Editing an antibody against a winged helix-turn-helix protein

The target was a winged helix-turn-helix domain-containing protein from the TACK group of archaea: MPRFPSWYIIYQILKGENRVMTEQEIYEKARAIDPMISISDVEKALMKLELNGKIRVYEGSKKGILNVELAEGTSFLTPDEE

The starting binder was an antibody Fv: VH: EVQLQQSGPVLVKPGASVKISCKASGYGSRLRGVHWVRQSNGKSLEWIGRIFAVDGETSYKHNFKDKASLTVDKSSSTAYMELHSLTSEDSAVYYCARQQLDYWGQGTTLTVSS VL: QAVVTQESALTTSPGETVTLTCRSSTGAVTTSNNVNWVQEKPDHLFTGLIAGTSHRVPGVPARFSGSLIGDKAALTITGAQTEDEAIYFCALLYSDLWVFGGGTKLTVL

A model of the two together, with the target as the first chain:
């Protein structure tokens, strides 16, 4: 059975929730979908999504806590639409 | 606000290696990804490469992959670029910038002179 | 071997709207290029203005906006001010590699 890449799972979570999420919240939901996902997989996925302009990542009011949200703009892509 | 502090100017002879540091401090100082860029004699910017702090994965522009080596120390929020086998053509101002290219270091002037 | 092209120089006046453009040799600029705009002021002072094509970096004045216009990326300064005199670079992402444009020198007279 093919596994989805971690970035795809994380991107689907963000699209489904459509709100600001913390890195920890994303990790918890991602593990519910794929128990093999680690926090490092989430960090890497967020880096790739941010690099490609799909999300914004910023520190909120509490130092060290990352907030994540979808970037504004055109419709969001899926792997089969890229 | 995040501040990126680079190591001071360097004057070396051809053939030397140097290591430039880039320390993040302040709000947003968690380094996640760092880009390195150079500007030669007021010319356009050249992207050298980037490093991801989570696992040390690097990507380099092809002409820099044997010239530059990028590392990061997450615990000190410090990124490093080592430049090898320097020639006078490597004389430039070198910058670090965090992943979104939003905050930049003050630059490190490298002069390679015989 | 992508080349990113910008106007070499533009002149505007305080209060005017000016648009800087950024063109890719490989075709139309899209959101996949994750366009960034960076300002260089005297003494090598670099600051990011726009990330992700249109997202203004926190603290950047609202007069700066980023967009896609036709096949190009654009930085628009609505109501230019004298302190906006600077060199402006765009950067485009191609897969895992960034390419900078040659920079536009903006003069505000």
């Amino acid at each position: 059975m093919p596994r989805f890449p971690s970035w795809y799972i994380i991107y689907q979570i963000l699209k489904g929730e459509n709100r600001v999420m913390t890195e920890q919240e994303i990790y918890e939901k991602a593990r519910a979908i794929d128990p093999m996902i680690s926090i490092s997989d989430v960090e890497k996925a967020l880096m790739k999504l941010e690099l490609n302009g799909k999300i914004r990542v910023y520190e909120g009011s509490k130092k060290g806590i990352l907030n994540v949200e979808l970037a504004e703009g055109t419709s969001f892509l899926t792997p089969d639409e890229e | 606000e995040v501040q990126l502090q680079q190591s001071g100017p360097v004057l070396v002879k051809p053939g030397a290696s140097v290591k430039i540091s880039c320390k993040a401090s302040g709000y947003g100082s968690r380094l996640r990804g760092v880009h390195w860029v150079r500007q030669s004699n007021g010319k356009s910017l050249e992207w050298i490469g980037r490093i991801f702090a989570v696992d040390g994965e690097t990507s380099y522009k092809h002409n820099f992959k044997d010239k530059a080596s990028l590392t990061v120390d997450k615990s000190s929020s410090t990124a490093y670029m080592e430049l090898h086998s320097l020639t006078s053509e490597d004389s430039a101002v070198y910058y670090c910038a965090r992943q979104q290219l939003d905050y930049w270091g003050q630059g490190t002037t490298l002069t390679v002179s015989s | 071997q992508a080349v990113v092209t910008q106007e070499s120089a533009l002149t505007t006046s305080p209060g005017e709207t000016v648009t800087l453009t950024c063109r890719s040799s490989t075709g139309a600029v899209t959101t996949s290029n994750n366009v960034n705009w960076v300002q260089e002021k005297p003494d090598h002072l670099f600051t990011g203005l726009i990330a992700g094509t249109s997202h203004r970096v926190p603290g950047v004045p609202a007069r700066f906006s980023g967009s896609l216009i036709g096949d190009k990326a654009a930085l628009t300064i609505t109501g230019a001010q004298t302190e906006d005199e600077a060199i402006y670079f765009c950067a485009l992402l191609y897969s895992d590699l960034w390419v900078f444009g040659g920079g536009t020198k903006l003069t505000v007279l």

The site centred on a target helix, where hydrophobic Met47 and Leu51 lay among charged Glu43, Lys44, Lys48 and Glu50, beside a strand carrying Arg56 and Glu59. Binder residues carry H: (heavy) or L: (light), target residues have no prefix, and numbering is sequential along each chain. All structures and outcomes were computed, and none was tested experimentally.

The first mutant changed H:glycine 26 to alanine in CDR-H1 and H:aspartate 55 to tyrosine in CDR-H2. The glycine had grazed Lys63, and the aspartate had formed a salt bridge with Lys44. In silico, this looked like a wash. The pose shifted, H:Tyr55 lay against Lys44 and Met47, and H:Glu57 paired with Lys48, perhaps offsetting the lost bridge.

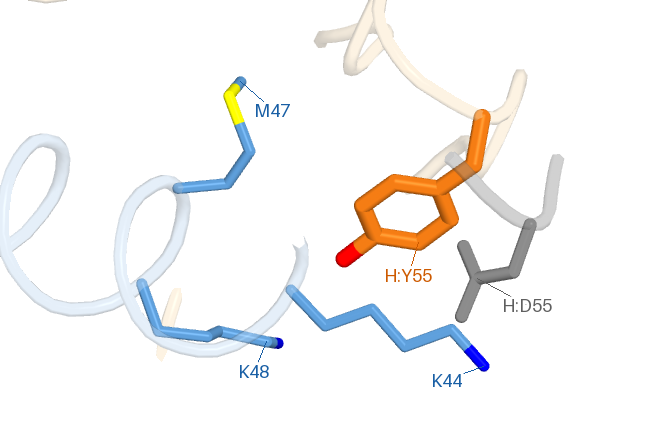
H:aspartate 55 (gray) to tyrosine (orange), with target Lys44, Met47 and Lys48 (blue). Each close-up shows one of several predicted models, with close polar atoms joined by dashes; a bond that most other predictions lack is treated as absent in the text.

Next came H:tyrosine 27 to aspartate and H:phenylalanine 52 to leucine. The tyrosine had hydrogen-bonded to the Glu59 and Gly60 backbone, while the phenylalanine rested on Lys44 and Met47. Per the model, recognition probably suffered. H:Asp27 lost those bonds and H:Leu52 kept only Met47. Either an acid near Glu59 or reduced packing could have been responsible.

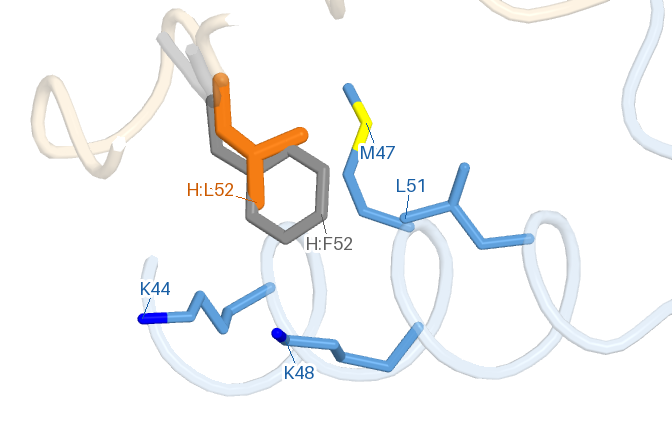
H:phenylalanine 52 to leucine, with Lys44, Met47, Lys48 and Leu51.

H:aspartate 55 to glutamine neutralized a partner of Lys44, while L:asparagine 34 to leucine replaced a CDR-L1 residue bonded to Leu51's backbone. The computed call: far worse. No reliable pose emerged, so the loss of these polar contacts was only a possible cause.

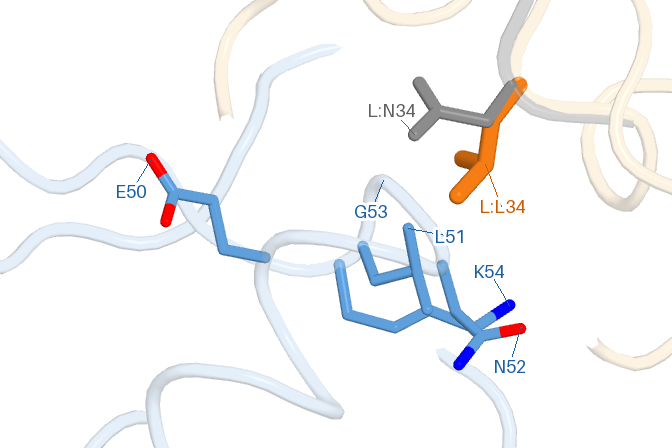
L:asparagine 34 to leucine, overlaid on the earlier pose, with Leu51, Asn52 and Gly53.

H:glycine 26 to proline, near Lys63, accompanied H:arginine 32 to isoleucine. The arginine had lain across Met47, Val57 and Leu66 and paired with Glu50. In silico, this looked like a large downgrade. H:Ile32 kept only Met47 and Leu66, and H:Tyr27 lost its hydrogen bonds. The missing charge may have mattered, or proline may have distorted the loop.

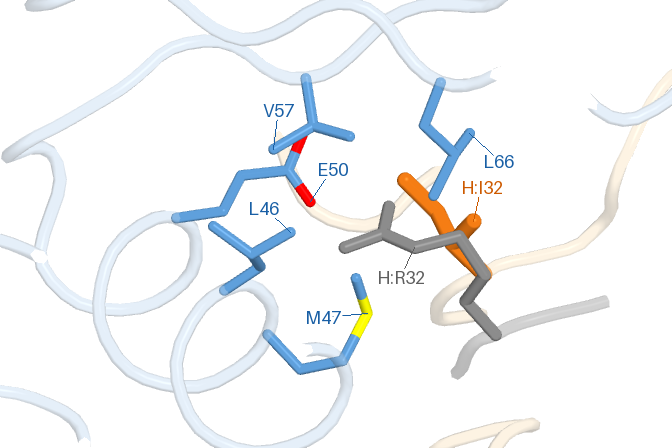
H:arginine 32 to isoleucine, with Met47, Glu50, Val57 and Leu66.

H:arginine 30 to serine shortened a CDR-H1 side chain that had bridged Glu23 and Glu43 and touched Leu66. Per the model, recognition probably stayed intact. Serine made no lasting contact, suggesting that those salt bridges added little overall, as is common when water competes for the charges.

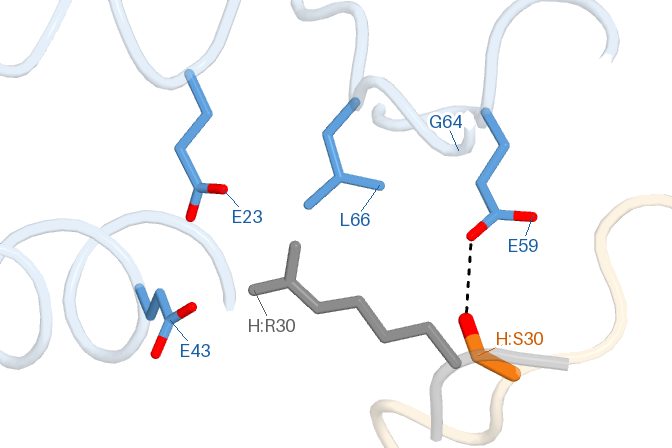
H:arginine 30 to serine, with Glu23, Glu43 and Leu66.

H:alanine 53 to tyrosine and L:serine 32 to valine altered two loop residues with no persistent target contact. The predicted call: far worse. Neither replacement engaged the target, so the contacts left this unexplained.

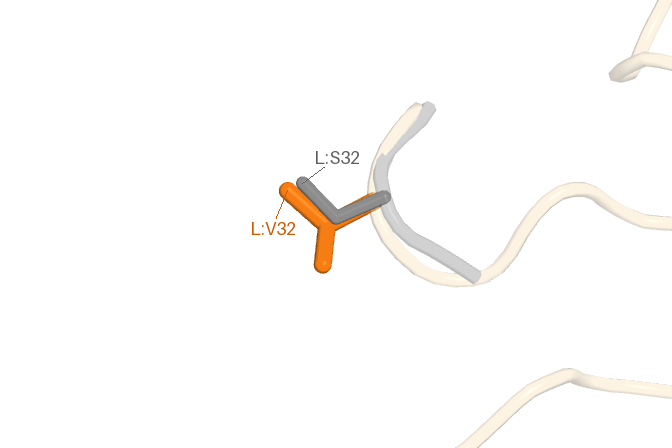
L:serine 32 to valine, with the old binder overlaid on the new pose and no target residue close enough to draw.

Another mutant combined H:phenylalanine 52 to methionine, over Lys44 and Met47, with L:serine 32 to leucine, just off the interface. In silico, it looked like a downgrade. H:Met52 retained only Met47, and L:Leu32 brushed Asn52 and Lys54. A flexible chain may have covered the helix less well than a flat ring, although neither edit was isolated.

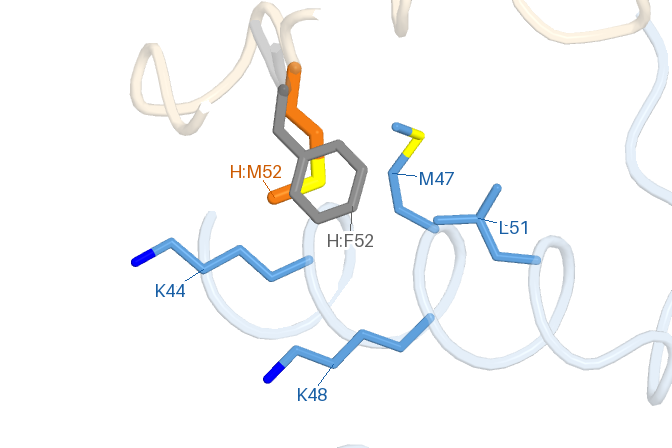
H:phenylalanine 52 to methionine, with Lys44, Met47, Lys48 and Leu51.

H:glycine 28 to tyrosine came with H:arginine 30 to tyrosine. The glycine backbone had bonded to Glu59, and the arginine to Glu23 and Glu43. Per the model, recognition was probably impaired. H:Tyr28 contacted Glu59 and Gly60, H:Tyr27 lost its bonds there, and H:Tyr30 merely grazed Glu59. Since serine had been tolerated at H:30, added bulk or the loss of glycine seemed likelier causes than lost charge.

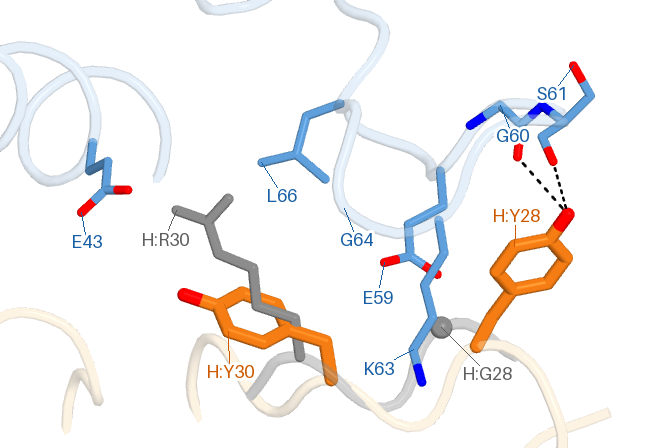
H:arginine 30 to tyrosine and H:glycine 28 to tyrosine, with Glu43, Glu59 and Gly60.

H:glycine 33 to leucine added a side chain where CDR-H1 had scarcely reached Met47. The computed call: better, and this mutant replaced the starting design as the current lead. Leucine settled against Met47 and Leu51. Burying that hydrophobic patch probably outweighed the hydrogen bonds that H:Gln99 lost to Met47 and Glu50.

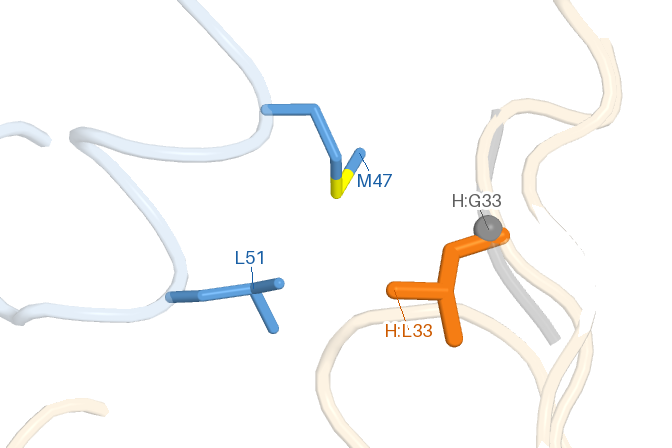
H:glycine 33 to leucine, with Met47 and Leu51.

H:serine 29 to leucine enlarged a residue that had lightly touched Glu59 and Lys63. In silico, it looked like a large downgrade from the current lead. Leucine only skimmed Glu59, and H:Tyr27 lost its hold on Glu59 and Gly60. A greasy side chain may have unsettled the loop along this polar edge.

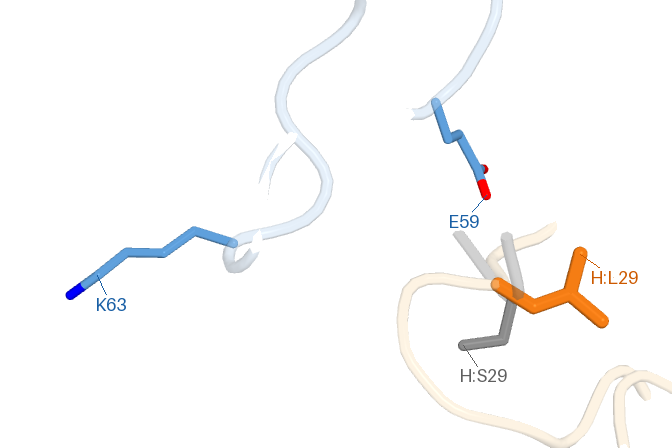
H:serine 29 to leucine, with Glu59 and Lys63.

L:histidine 55 to asparagine, in CDR-L2, was paired with L:tryptophan 98 to threonine, in CDR-L3. The histidine had leaned on and hydrogen-bonded to Arg56, while the tryptophan hardly reached Leu51. Per the model, recognition probably improved, and both edits entered the current lead. L:Asn55 preserved the Arg56 interactions, L:Thr98 stood clear, and H:Leu33 lost contact with Leu51. These changes did not explain the gain.

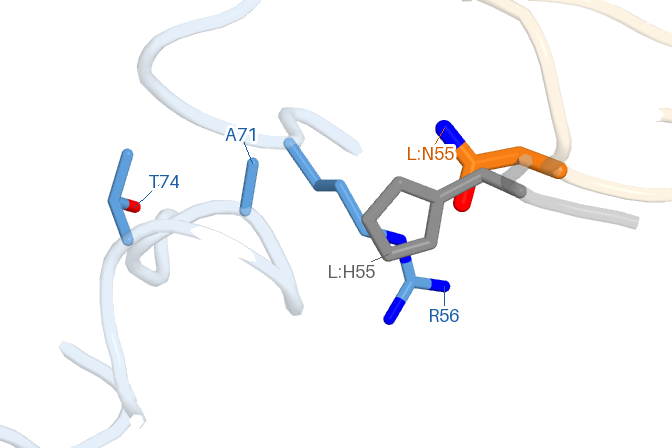
L:histidine 55 to asparagine, with Arg56, Ala71 and Thr74.

H:phenylalanine 52 to glutamine and H:aspartate 55 to glutamine replaced the ring covering Lys44, Met47 and Lys48 and an acid paired with Lys44. The predicted call: far worse. The binder could not be placed reliably, perhaps because CDR-H2 had given up packing and charge together.

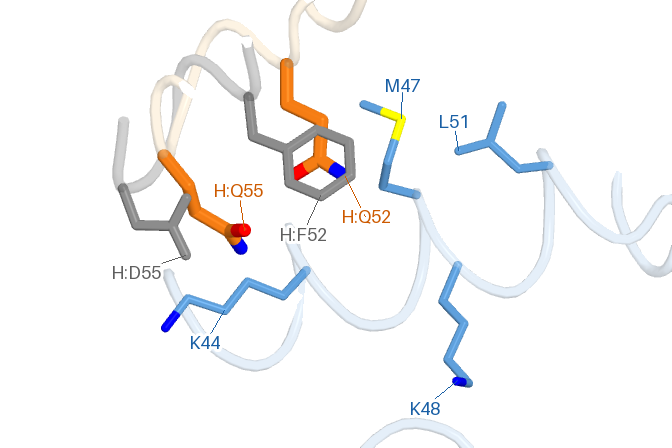
H:phenylalanine 52 and H:aspartate 55, each to glutamine, with Lys44, Met47 and Lys48.

H:leucine 33 to isoleucine, on Met47, came with L:threonine 31 to serine, at the fringe of Asn52 and Gly53. In silico, this looked like a wash, and neither was kept. H:Ile33 touched Met47, Glu50 and Leu51, and L:Ser31 reached Leu77. Either branched hydrophobic side chain apparently suited H:33.

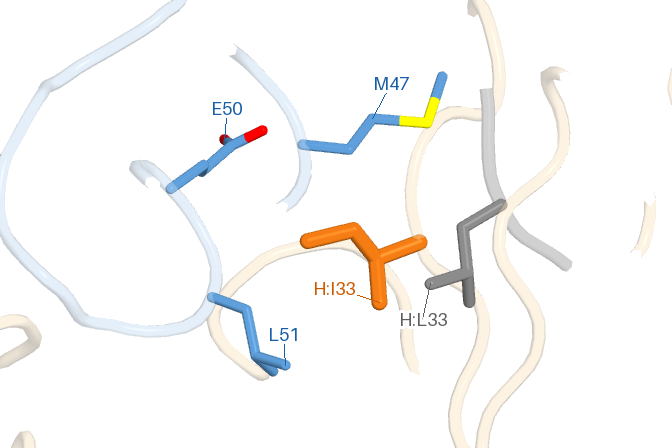
H:leucine 33 to isoleucine, with Met47, Glu50 and Leu51.

H:arginine 30 to glutamate reversed the charge facing Glu23 and Glu43, while H:phenylalanine 52 to valine shrank the side chain over Lys44, Met47 and Lys48. Per the model, recognition was probably severely impaired. There was no dependable pose to inspect, but repulsion between acids and lost packing were both plausible.

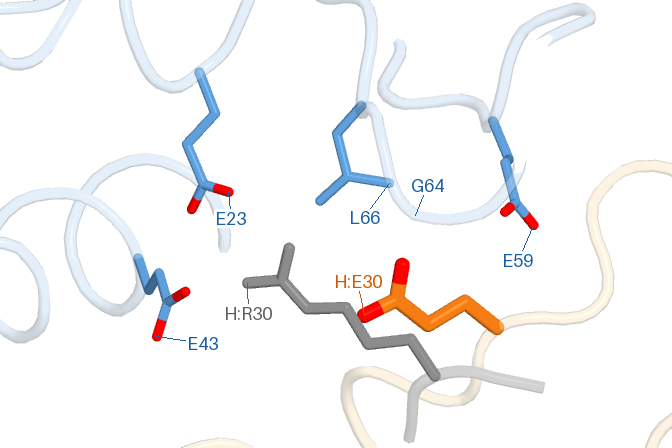
H:arginine 30 to glutamate, with Glu23, Glu43 and Glu59.

H:tyrosine 27 to serine was tried with H:alanine 53 to proline. In the current lead, the tyrosine contacted Gly60, Ser61 and Lys63, while the alanine had no steady partner. The computed call: better, and both were carried forward. Neither new residue held the target, but H:Leu33 regained Leu51 and H:Glu57 paired with Lys48. The benefit may have been indirect, through how the loops sat on the helix.

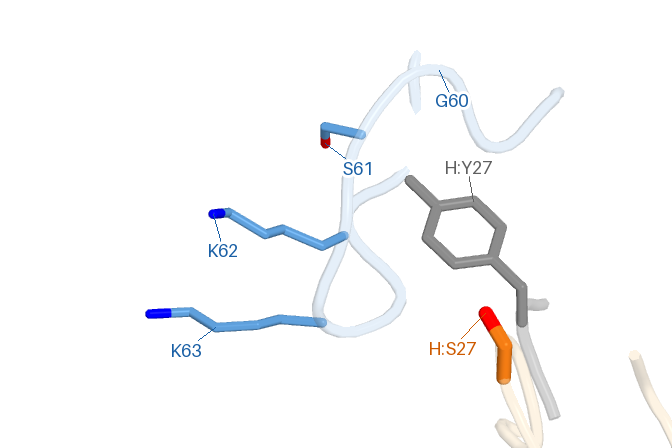
H:tyrosine 27 to serine, with Gly60, Ser61 and Lys63.

H:leucine 33 to methionine and H:valine 54 to isoleucine followed. The leucine had covered Met47 and Leu51, and the valine Ser40, Glu43 and Lys44. In silico, this looked like a large downgrade. The pose moved, putting H:Met33 on Glu50 and Leu51 and H:Ile54 on Glu43 and Met47, while H:Phe52 left Lys44. Either longer side chain may have crowded a snug fit.

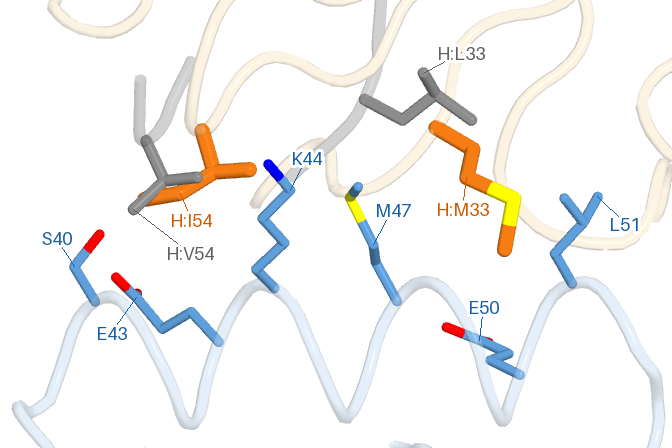
H:valine 54 to isoleucine and H:leucine 33 to methionine, with Glu43, Lys44, Met47 and Leu51.

H:arginine 32 to histidine and H:glutamate 57 to tryptophan replaced the base paired with Glu50 and the acid bridging Lys44 and Lys48. Per the model, recognition probably fell sharply. No trustworthy pose resulted; lost charge pairing at either position could have been the reason.

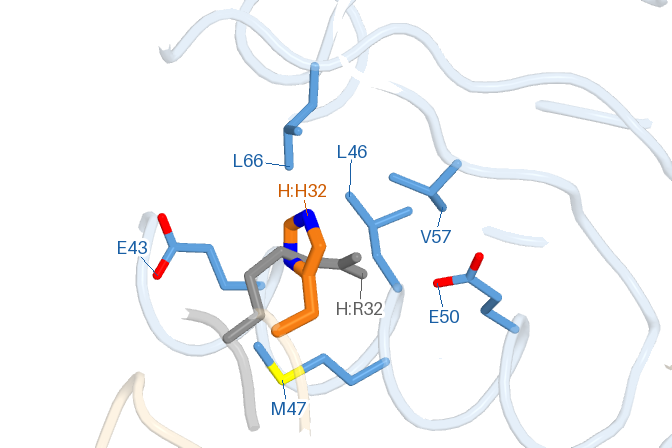
H:arginine 32 to histidine, with Met47, Glu50, Val57 and Leu66.

The best design carried H:Ser27, H:Leu33, H:Pro53, L:Asn55 and L:Thr98. It was predicted to be far better than the start, with a confidently modelled interface.

Its sequence was: VH: EVQLQQSGPVLVKPGASVKISCKASGSGSRLRLVHWVRQSNGKSLEWIGRIFPVDGETSYKHNFKDKASLTVDKSSSTAYMELHSLTSEDSAVYYCARQQLDYWGQGTTLTVSS VL: QAVVTQESALTTSPGETVTLTCRSSTGAVTTSNNVNWVQEKPDHLFTGLIAGTSNRVPGVPARFSGSLIGDKAALTITGAQTEDEAIYFCALLYSDLTVFGGGTKLTVL

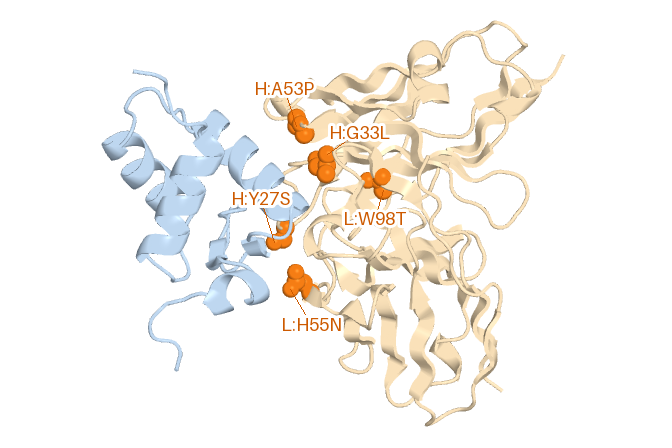
The final complex, with the target pale blue, the binder pale orange and the changed side chains as orange spheres.

The predictions favored covering Met47 and Leu51 with a branched hydrophobic residue at H:33, the only gain traced to a single edit. Around it, they favored keeping aromatic H:Phe52 and compact H:Val54 on the helix, H:Arg32 against Glu50, and acids at H:55 and H:57 facing the lysines, though that evidence came from paired edits and tyrosine was tolerated at H:55. A polar residue at L:55 maintained the bond to Arg56, and neither H:27 nor L:98 needed an aromatic ring.

The predictions disfavored leucine at H:29 and, with less certainty about the responsible edit, bulk at H:28, an acid or ring at H:30, longer side chains at H:33 and H:54, tyrosine at H:53, glutamine at H:55, and hydrophobic residues at L:32 or L:34. Overall, they pointed to a closely fitted hydrophobic centre bordered by complementary charges.